Shaping a nanobody against the sulfur carrier protein ThiS

ThiS is a small bacterial protein that carries sulfur for thiamine biosynthesis.

Target sequence: MKITLNGEPYETPGPLTVSALLARLEIDTRRVAVEHNLTVLKRATFETVEVREGDQVEIVNFVGGGSA

Starting nanobody: QVQLQESGGGLVQAGGSLRLSCTVSGRTINVLTLGWFRQAAGKGREFVAAMNWIGGSTYHTDSVKGRFTISKDSAKNTMYLQMNSLKPEDTAVYYCAHSRSLSGVPEESEYINWGQGTQVTVSS

In silico complex, binder last:
């Protein structure tokens, strides 16, 4: 499966949740915000929103005092 | 804007060690990967090591693998490069830089802001 991750091609074996994608990237979920297909996700949805073939995902560092 | 400040360079004898620091400040929304590059006099800038700043993955070029270790202290917003078993060939200006790329080691052109560099000189 191929997606666009922060503007670059990224491959995974198949569809996965946002939380699984972040785990695969070894990212601390408390340090990031995620936009999936132009929609900013609430952290509570990371375990239910799926990333599929051709999706666009933007991950950004939490700025300026984002303690979760 | 992001500010990167390198420190810890200096003069050291071959076989010695140095620890470089890169302190990150400013608006860090696009600080996702941090990397170390170096440039010897009369040569192009070359990749040394990188880390996923918002996670744990690290990467090193083959010529420094086993001798250099990249790490971080998130509480201090600082990345480190521990350089052991230094050789005269490691003499260069060392730069840190940041990128928003998460798809492995970013190409040099994918780094957004660069520090001013710190000189490392390894004498024989």
């Amino acid at each position: 499966m191929k997606i666009t991750l922060n503007g670059e091609p990224y491959e995974t074996p198949g569809p996965l949740t946002v939380s699984a994608l972040l785990a695969r990237l070894e990212i601390d979920t408390r340090r990031v915000a995620v936009e999936h297909n132009l929609t900013v996700l609430k952290r509570a949805t990371f375990e239910t929103v799926e990333v599929r073939e051709g999706d666009q995902v933007e991950i950004v560092n939490f700025v300026g005092g984002g303690s979760a | 804007q992001v500010q990167l400040q390198e420190s810890g360079g200096g003069l050291v004898q071959a076989g010695g060690s140095l620890r470089l620091s890169c302190t990150v400040s400013g608006r860090t929304i696009n600080v996702l990967t941090l990397g170390w590059f170096r440039q010897a006099a009369g040569k192009g800038r070359e990749f040394v090591a990188a880390m996923n700043w918002i996670g744990g993955s690290t990467y090193h070029t083959d010529s420094v693998k086993g001798r250099f270790t990249i790490s971080k202290d998130s509480a201090k917003n600082t990345m480190y490069l521990q350089m052991n078993s230094l050789k005269p060939e490691d003499t260069a200006v060392y730069y840190c830089a940041h990128s928003r790329s998460l798809s492995g080691v970013p190409e040099e052109s994918e780094y957004i802001n660069w520090g001013q560099g710190t000189q490392v000189t390894v004498s024989s």

The site on ThiS combines strand residues (L5, E8, Y10, V32 and E58 to N61) with the stretch from L25 to D28 and nearby N6, R31 and F62. It mixes hydrophobic side chains with acidic and polar ones.

The binding labels here rest on interfaces assessed in predicted structures, so structures and outcomes alike are computed, not measured. Numbering runs sequentially along each chain, not by an antibody scheme. Every mutation is in the nanobody, and each round is compared with the template, the best design so far.

Round 1. What do T28S and S57K do? In CDR1, T28 hydrogen-bonds to the target's N61 through backbone, while S57 in CDR2 only grazes the target's L25 and E26.

Prediction: The pair is predicted to diminish binding, and the starting design remains the template. The variant has no reliable docked position, so contacts cannot say why.

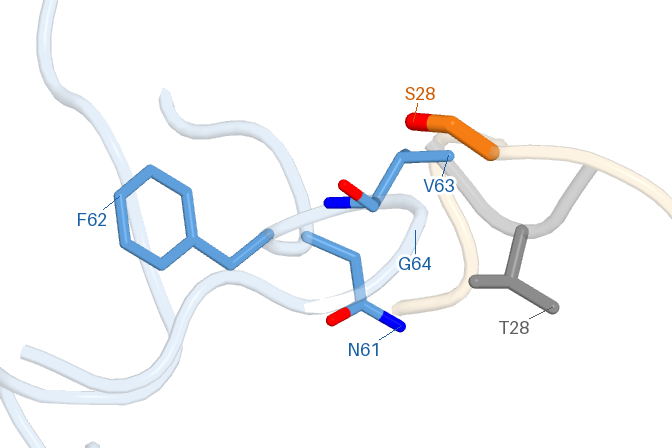
T28S overlaid on the template's pose near target N61 and F62, with the old side chain gray, the new one orange and target residues blue, as in all close-ups. Throughout, dashed lines are the polar contacts of just the one model drawn; some don't hold up in repeat predictions, and the text doesn't count them.

Round 2. How about I54G with R100K? I54 lies against target I27, V32 and N61, its backbone bonded to that of D28. R100 in CDR3 hydrogen-bonds to target N6 and forms a salt bridge with E58.

Prediction: This is a far poorer predicted binder, with no dependable pose. Glycine gives up the hydrophobic side chain, and lysine keeps arginine's charge without its flat hydrogen-bonding group. Either could matter.

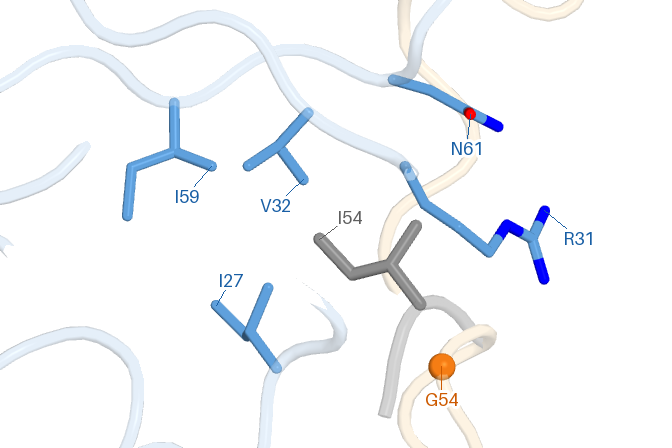
I54G overlaid on the template's pose beside target I27, V32 and N61.

Round 3. What follows from I29L, L32M and G55S? I29 rests on target V60 and pairs backbones with N61, L32 covers both residues, and G55 skims E26 and I27.

Prediction: The predicted effect is strongly negative, and the placement is uncertain. The first two swaps stay hydrophobic, so shape may matter here, or the loop may need its glycine.

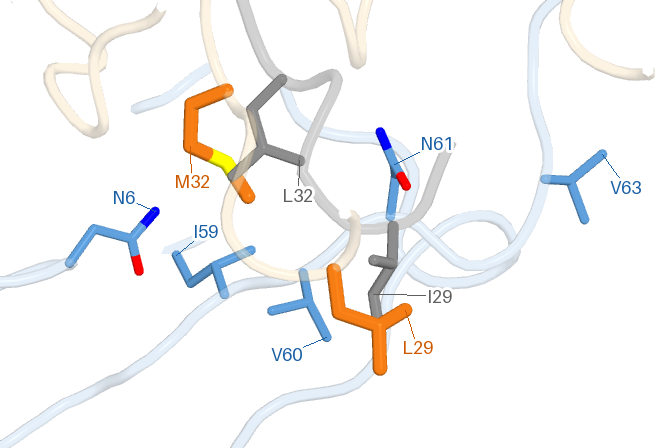
L32M and I29L beside target I59, V60 and N61.

Round 4. What if I54E and S101R bring in charges? I54 sits on the target's I27 and V32, and S101 hydrogen-bonds to its E8.

Prediction: The mutations are predicted to diminish binding sharply, leaving no trustworthy pose. A carboxylate probably suits that hydrophobic patch badly, and arginine may not fit where serine did.

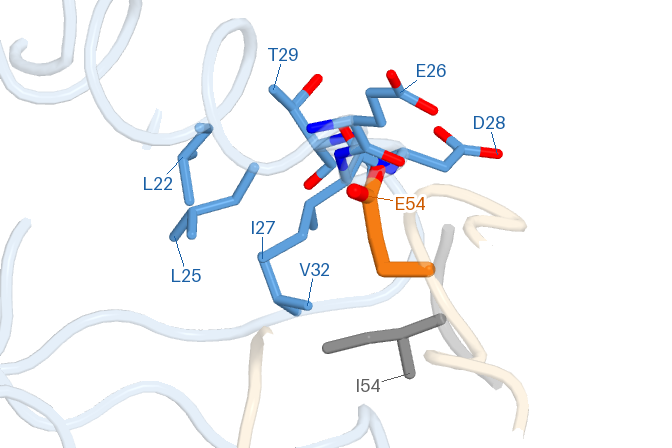
I54E overlaid on the template's pose near target I27, D28 and V32.

Round 5. Where do T28E, G56A and R100S lead? T28 bonds to target N61, G56 brushes E26, and R100 engages N6 and E58.

Prediction: They give a much poorer predicted binder that cannot be placed with confidence. Serine cannot make the salt bridge, a plausible cost, though the other mutations may contribute.

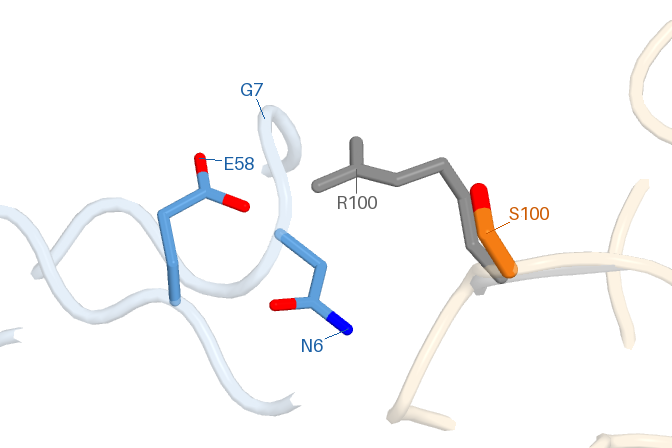
R100S overlaid on the template's pose by target N6, G7 and E58.

Round 6. What about S57G and S101T? S57 is at the fringe of target L25 and E26, and S101 bonds to E8.

Prediction: The predicted effect is heavily negative, with no settled pose. Threonine keeps the hydroxyl, so its extra methyl or a looser CDR2 may be responsible.

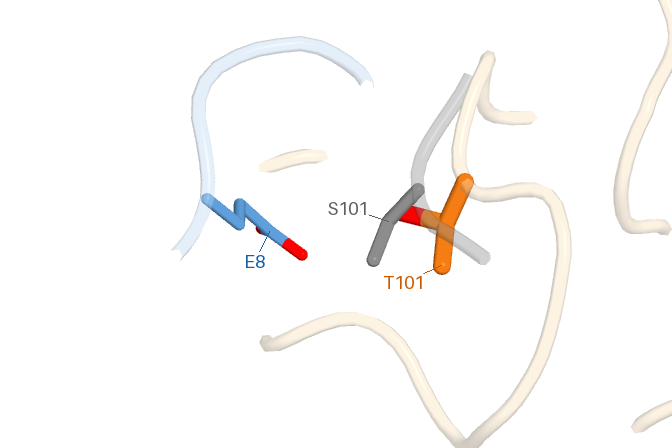
S101T overlaid on the template's pose next to target E8.

Round 7. How do I29V, S101G and E110Y fare together? I29 contacts target V60 and N61. S101 bonds to target E8, while E110 holds a like charge near that same glutamate.

Prediction: This is a poorer predicted binder, and its docking is unresolved. Any relief from removing the repulsion may be outweighed by losing the serine hydroxyl or trimming I29.

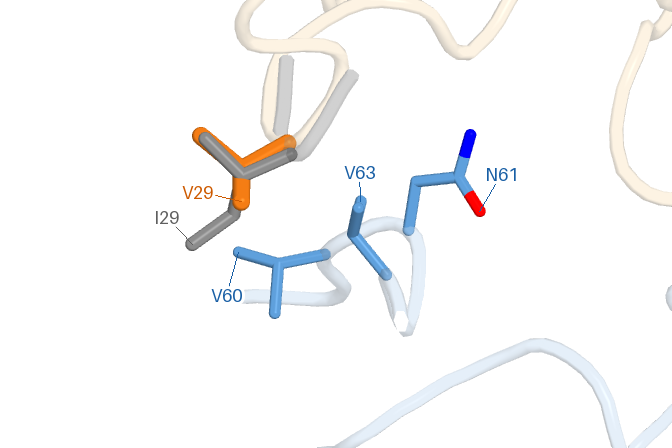
I29V beside target V60, N61 and V63.

Round 8. What comes of I54V and S103T? I54 covers target I27, V32 and N61, and S103 only skirts E8, P9 and Y10.

Prediction: The pair is predicted to boost binding and becomes the template. V54 keeps the old contacts and adds target R31. T103 rests against L5 and Y10 and hydrogen-bonds to E8. Both may fit more snugly, but their shares cannot be separated.

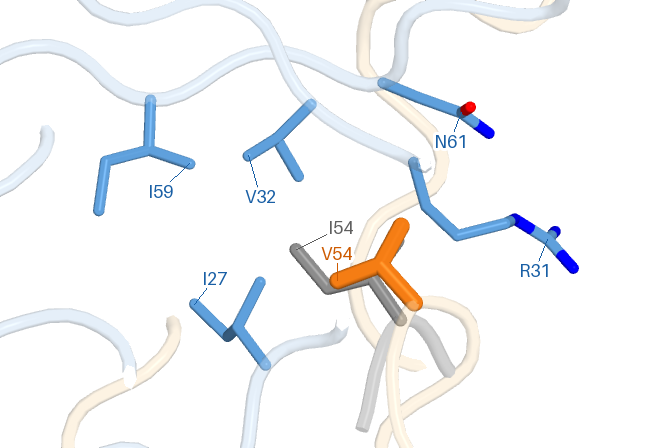
I54V among target I27, R31, V32 and N61.

Round 9. What happens with T28N and S101M? The old residues hydrogen-bond to target N61 and E8, respectively.

Prediction: The predicted effect is strongly negative, and no reliable pose emerges. Serine 101 has now given way to arginine, threonine, glycine and methionine, always in losing variants. That suggests a tight polar spot, although it is never changed alone.

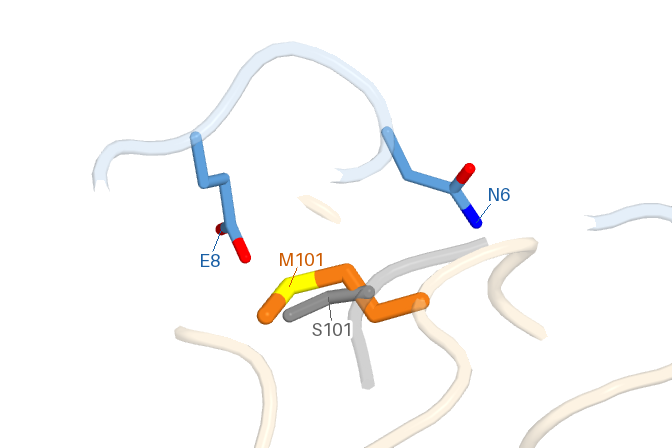
S101M overlaid on the template's pose near target N6 and E8.

Round 10. What of L32I, V54I and G55A? L32 lies on target V60 and N61, V54 nestles among I27, R31, V32 and N61, and G55 grazes E26 to D28.

Prediction: The result is a far poorer predicted binder, its position uncertain. Isoleucine 54 docks in the starting design, so suspicion falls more on the altered branching at 32 or the lost glycine.

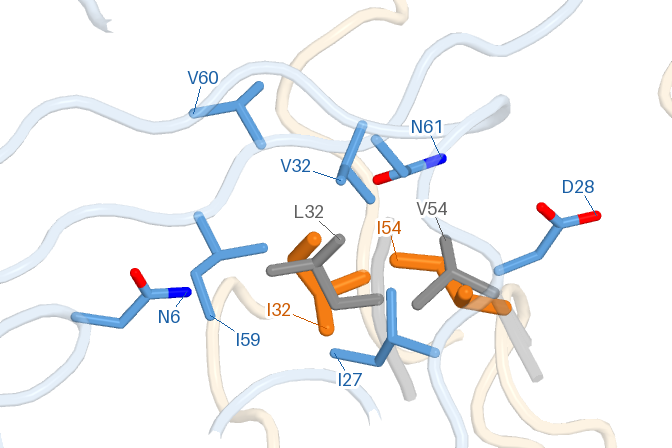
V54I and L32I near target I27, V32, V60 and N61.

Round 11. Which way do I29Y and L102V go? I29 meets target V60 and the N61 backbone, and L102 presses on I27 and I59.

Prediction: The predicted effect is positive, and both mutations join the template. Y29 keeps the backbone bond and trades V60 for the aromatic F62. V102 keeps I27 and trades I59 for L5. The shorter side chain may seat CDR3 better, though the tyrosine could also explain the gain.

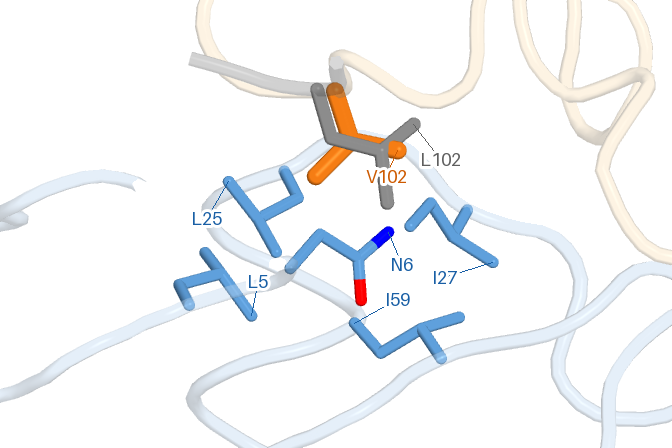
L102V among target L5, L25, I27 and I59.

Round 12. What do the reversions V102L and T103S do? V102 touches target L5 and I27, and T103 now leans on Y10.

Prediction: They are predicted to diminish binding, so the template stands. L102 reaches L25, I27 and I59 but leaves L5, and S103 bonds to E8 but leaves Y10. Contact with the target's L5 and Y10 therefore seems valuable.

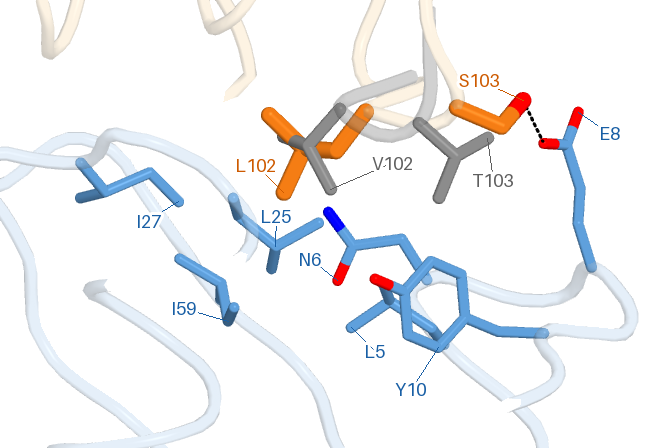
V102L and T103S near target L5, E8, Y10 and I27.

Round 13. How do G56R, E107R and E110R play out? G56 brushes target E26, E107 has no lasting contact, and E110 sits near the like-charged E8.

Prediction: This is a better predicted binder, and all three arginines are carried forward. R110 lies against E8 and forms a salt bridge with it, while R56 still only grazes E26 and R107 stays clear. Turning repulsion into attraction is the likeliest reason, though added positive charge may help generally against an acidic target.

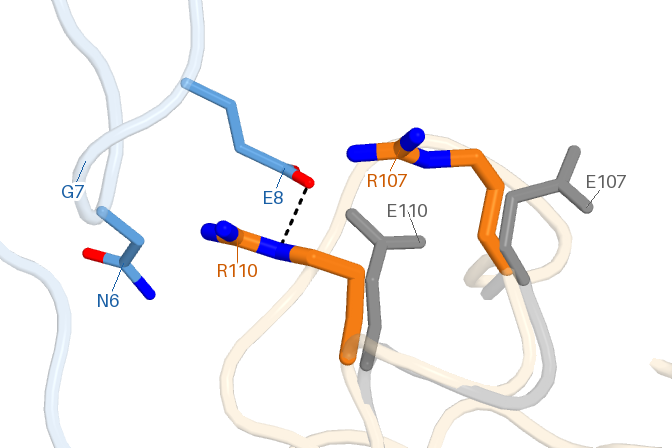
E110R and E107R, shown with target N6, G7 and E8.

Round 14. What about V54I with R110E? V54 sits among target I27, R31, V32 and N61, and R110 pairs with E8.

Prediction: The predicted effect is negative, and the template is unchanged. I54 touches the same residues as valine, but E110 again faces a like charge. The target's E26 backbone also loses a bond to nanobody N52 and gains one to R56. The lost salt bridge is the most probable cause.

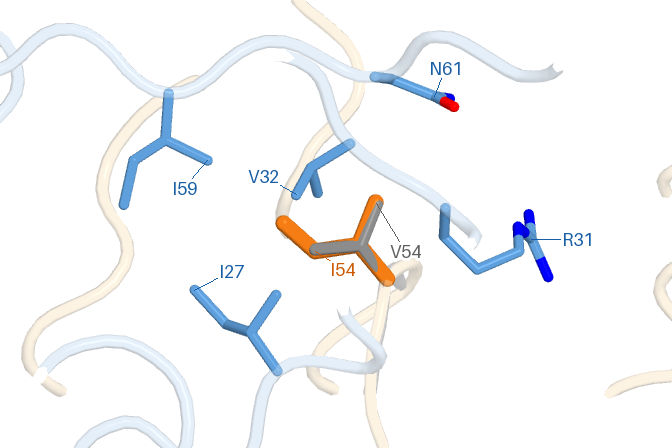
V54I beside target I27, R31, V32 and N61.

Round 15. Where do R56K and V102S take the design? R56 skims target E26, and V102 now contacts L5, L25 and I27.

Prediction: The pair is predicted to diminish binding greatly. K56 behaves much like arginine, but S102 hardly reaches L25 and I27 and loses L5. Nanobody L32 picks up target I59, which apparently cannot make up for a small polar residue on this hydrophobic patch.

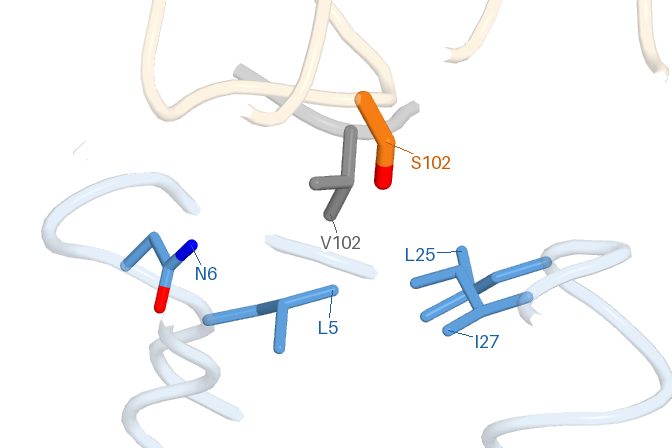
V102S near target L5, L25 and I27.

Round 16. What results from V31T, S57Y and R100Y? V31 bonds to target N61 through backbone, S57 now hydrogen-bonds to E26, and R100 holds N6 and E58.

Prediction: This is a much poorer predicted binder, without a credible pose. Tyrosine may crowd position 57, and at 100 it cannot supply the salt bridge. Lysine and serine at 100 also accompany large losses, hinting that arginine itself matters.

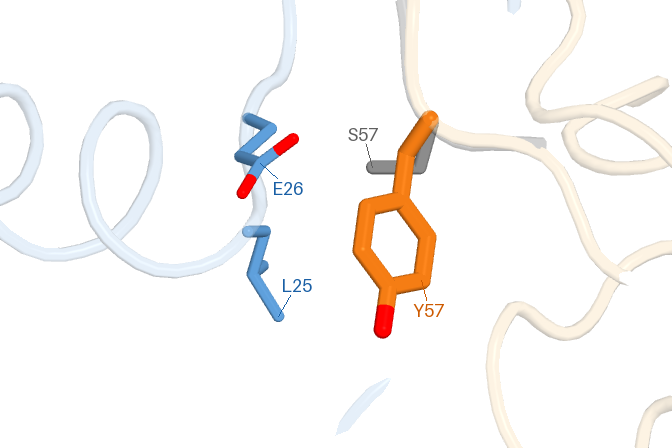
S57Y overlaid on the template's pose by target L25 and E26.

Round 17. What do G55L and R110T bring? G55 lightly touches target E26 to D28, and R110 is salt-bridged to E8.

Prediction: The predicted effect is strongly negative, and the docking is uncertain. Threonine forfeits the charge pair. Leucine, like serine and alanine before it, may disturb a turn that favors glycine.

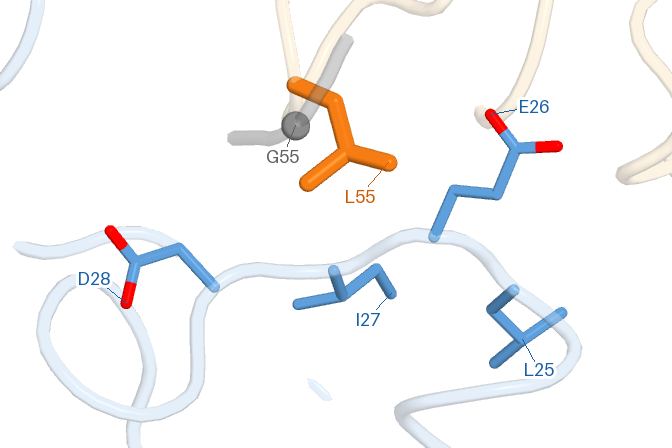
G55L overlaid on the template's pose near target E26, I27 and D28.

The best design is the template from round 13, carrying I29Y, I54V, G56R, L102V, S103T, E107R and E110R. It is a far better predicted binder than the start, with a confidently modelled interface.

Final sequence: QVQLQESGGGLVQAGGSLRLSCTVSGRTYNVLTLGWFRQAAGKGREFVAAMNWVGRSTYHTDSVKGRFTISKDSAKNTMYLQMNSLKPEDTAVYYCAHSRSVTGVPRESRYINWGQGTQVTVSS

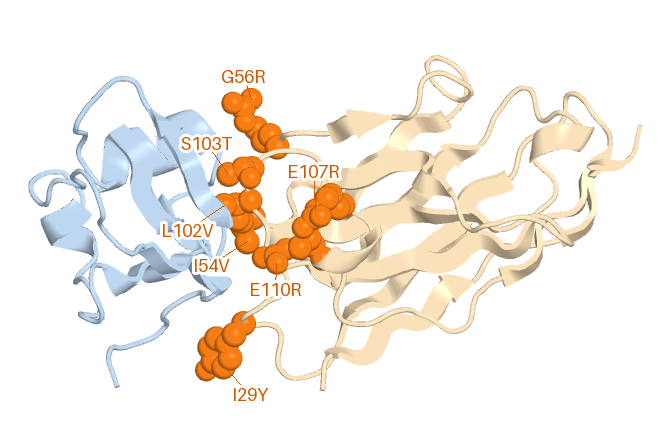
The whole final complex, with the target pale blue, the nanobody pale orange and side chains that differ from the start as orange spheres.

So what does ThiS want from a binder? The predictions favor compact hydrophobic side chains at nanobody positions 54 and 102: valine against target I27 and V32, and valine against L5, L25 and I27. They favor threonine at 103 against target Y10, and a CDR1 that keeps its backbone bonds to N61, with tyrosine at 29 and L32 resting on V60. Around this core they favor partners for the target's glutamates: R100 for E58 and neighboring N6, S101 and R110 for E8, and S57 for E26.

The predictions argue against an acid facing E8, a charged or missing side chain at 54, a small polar residue at 102, and replacing nanobody G55, R100 or S101. Since every round combines mutations, each of these preferences remains an inference.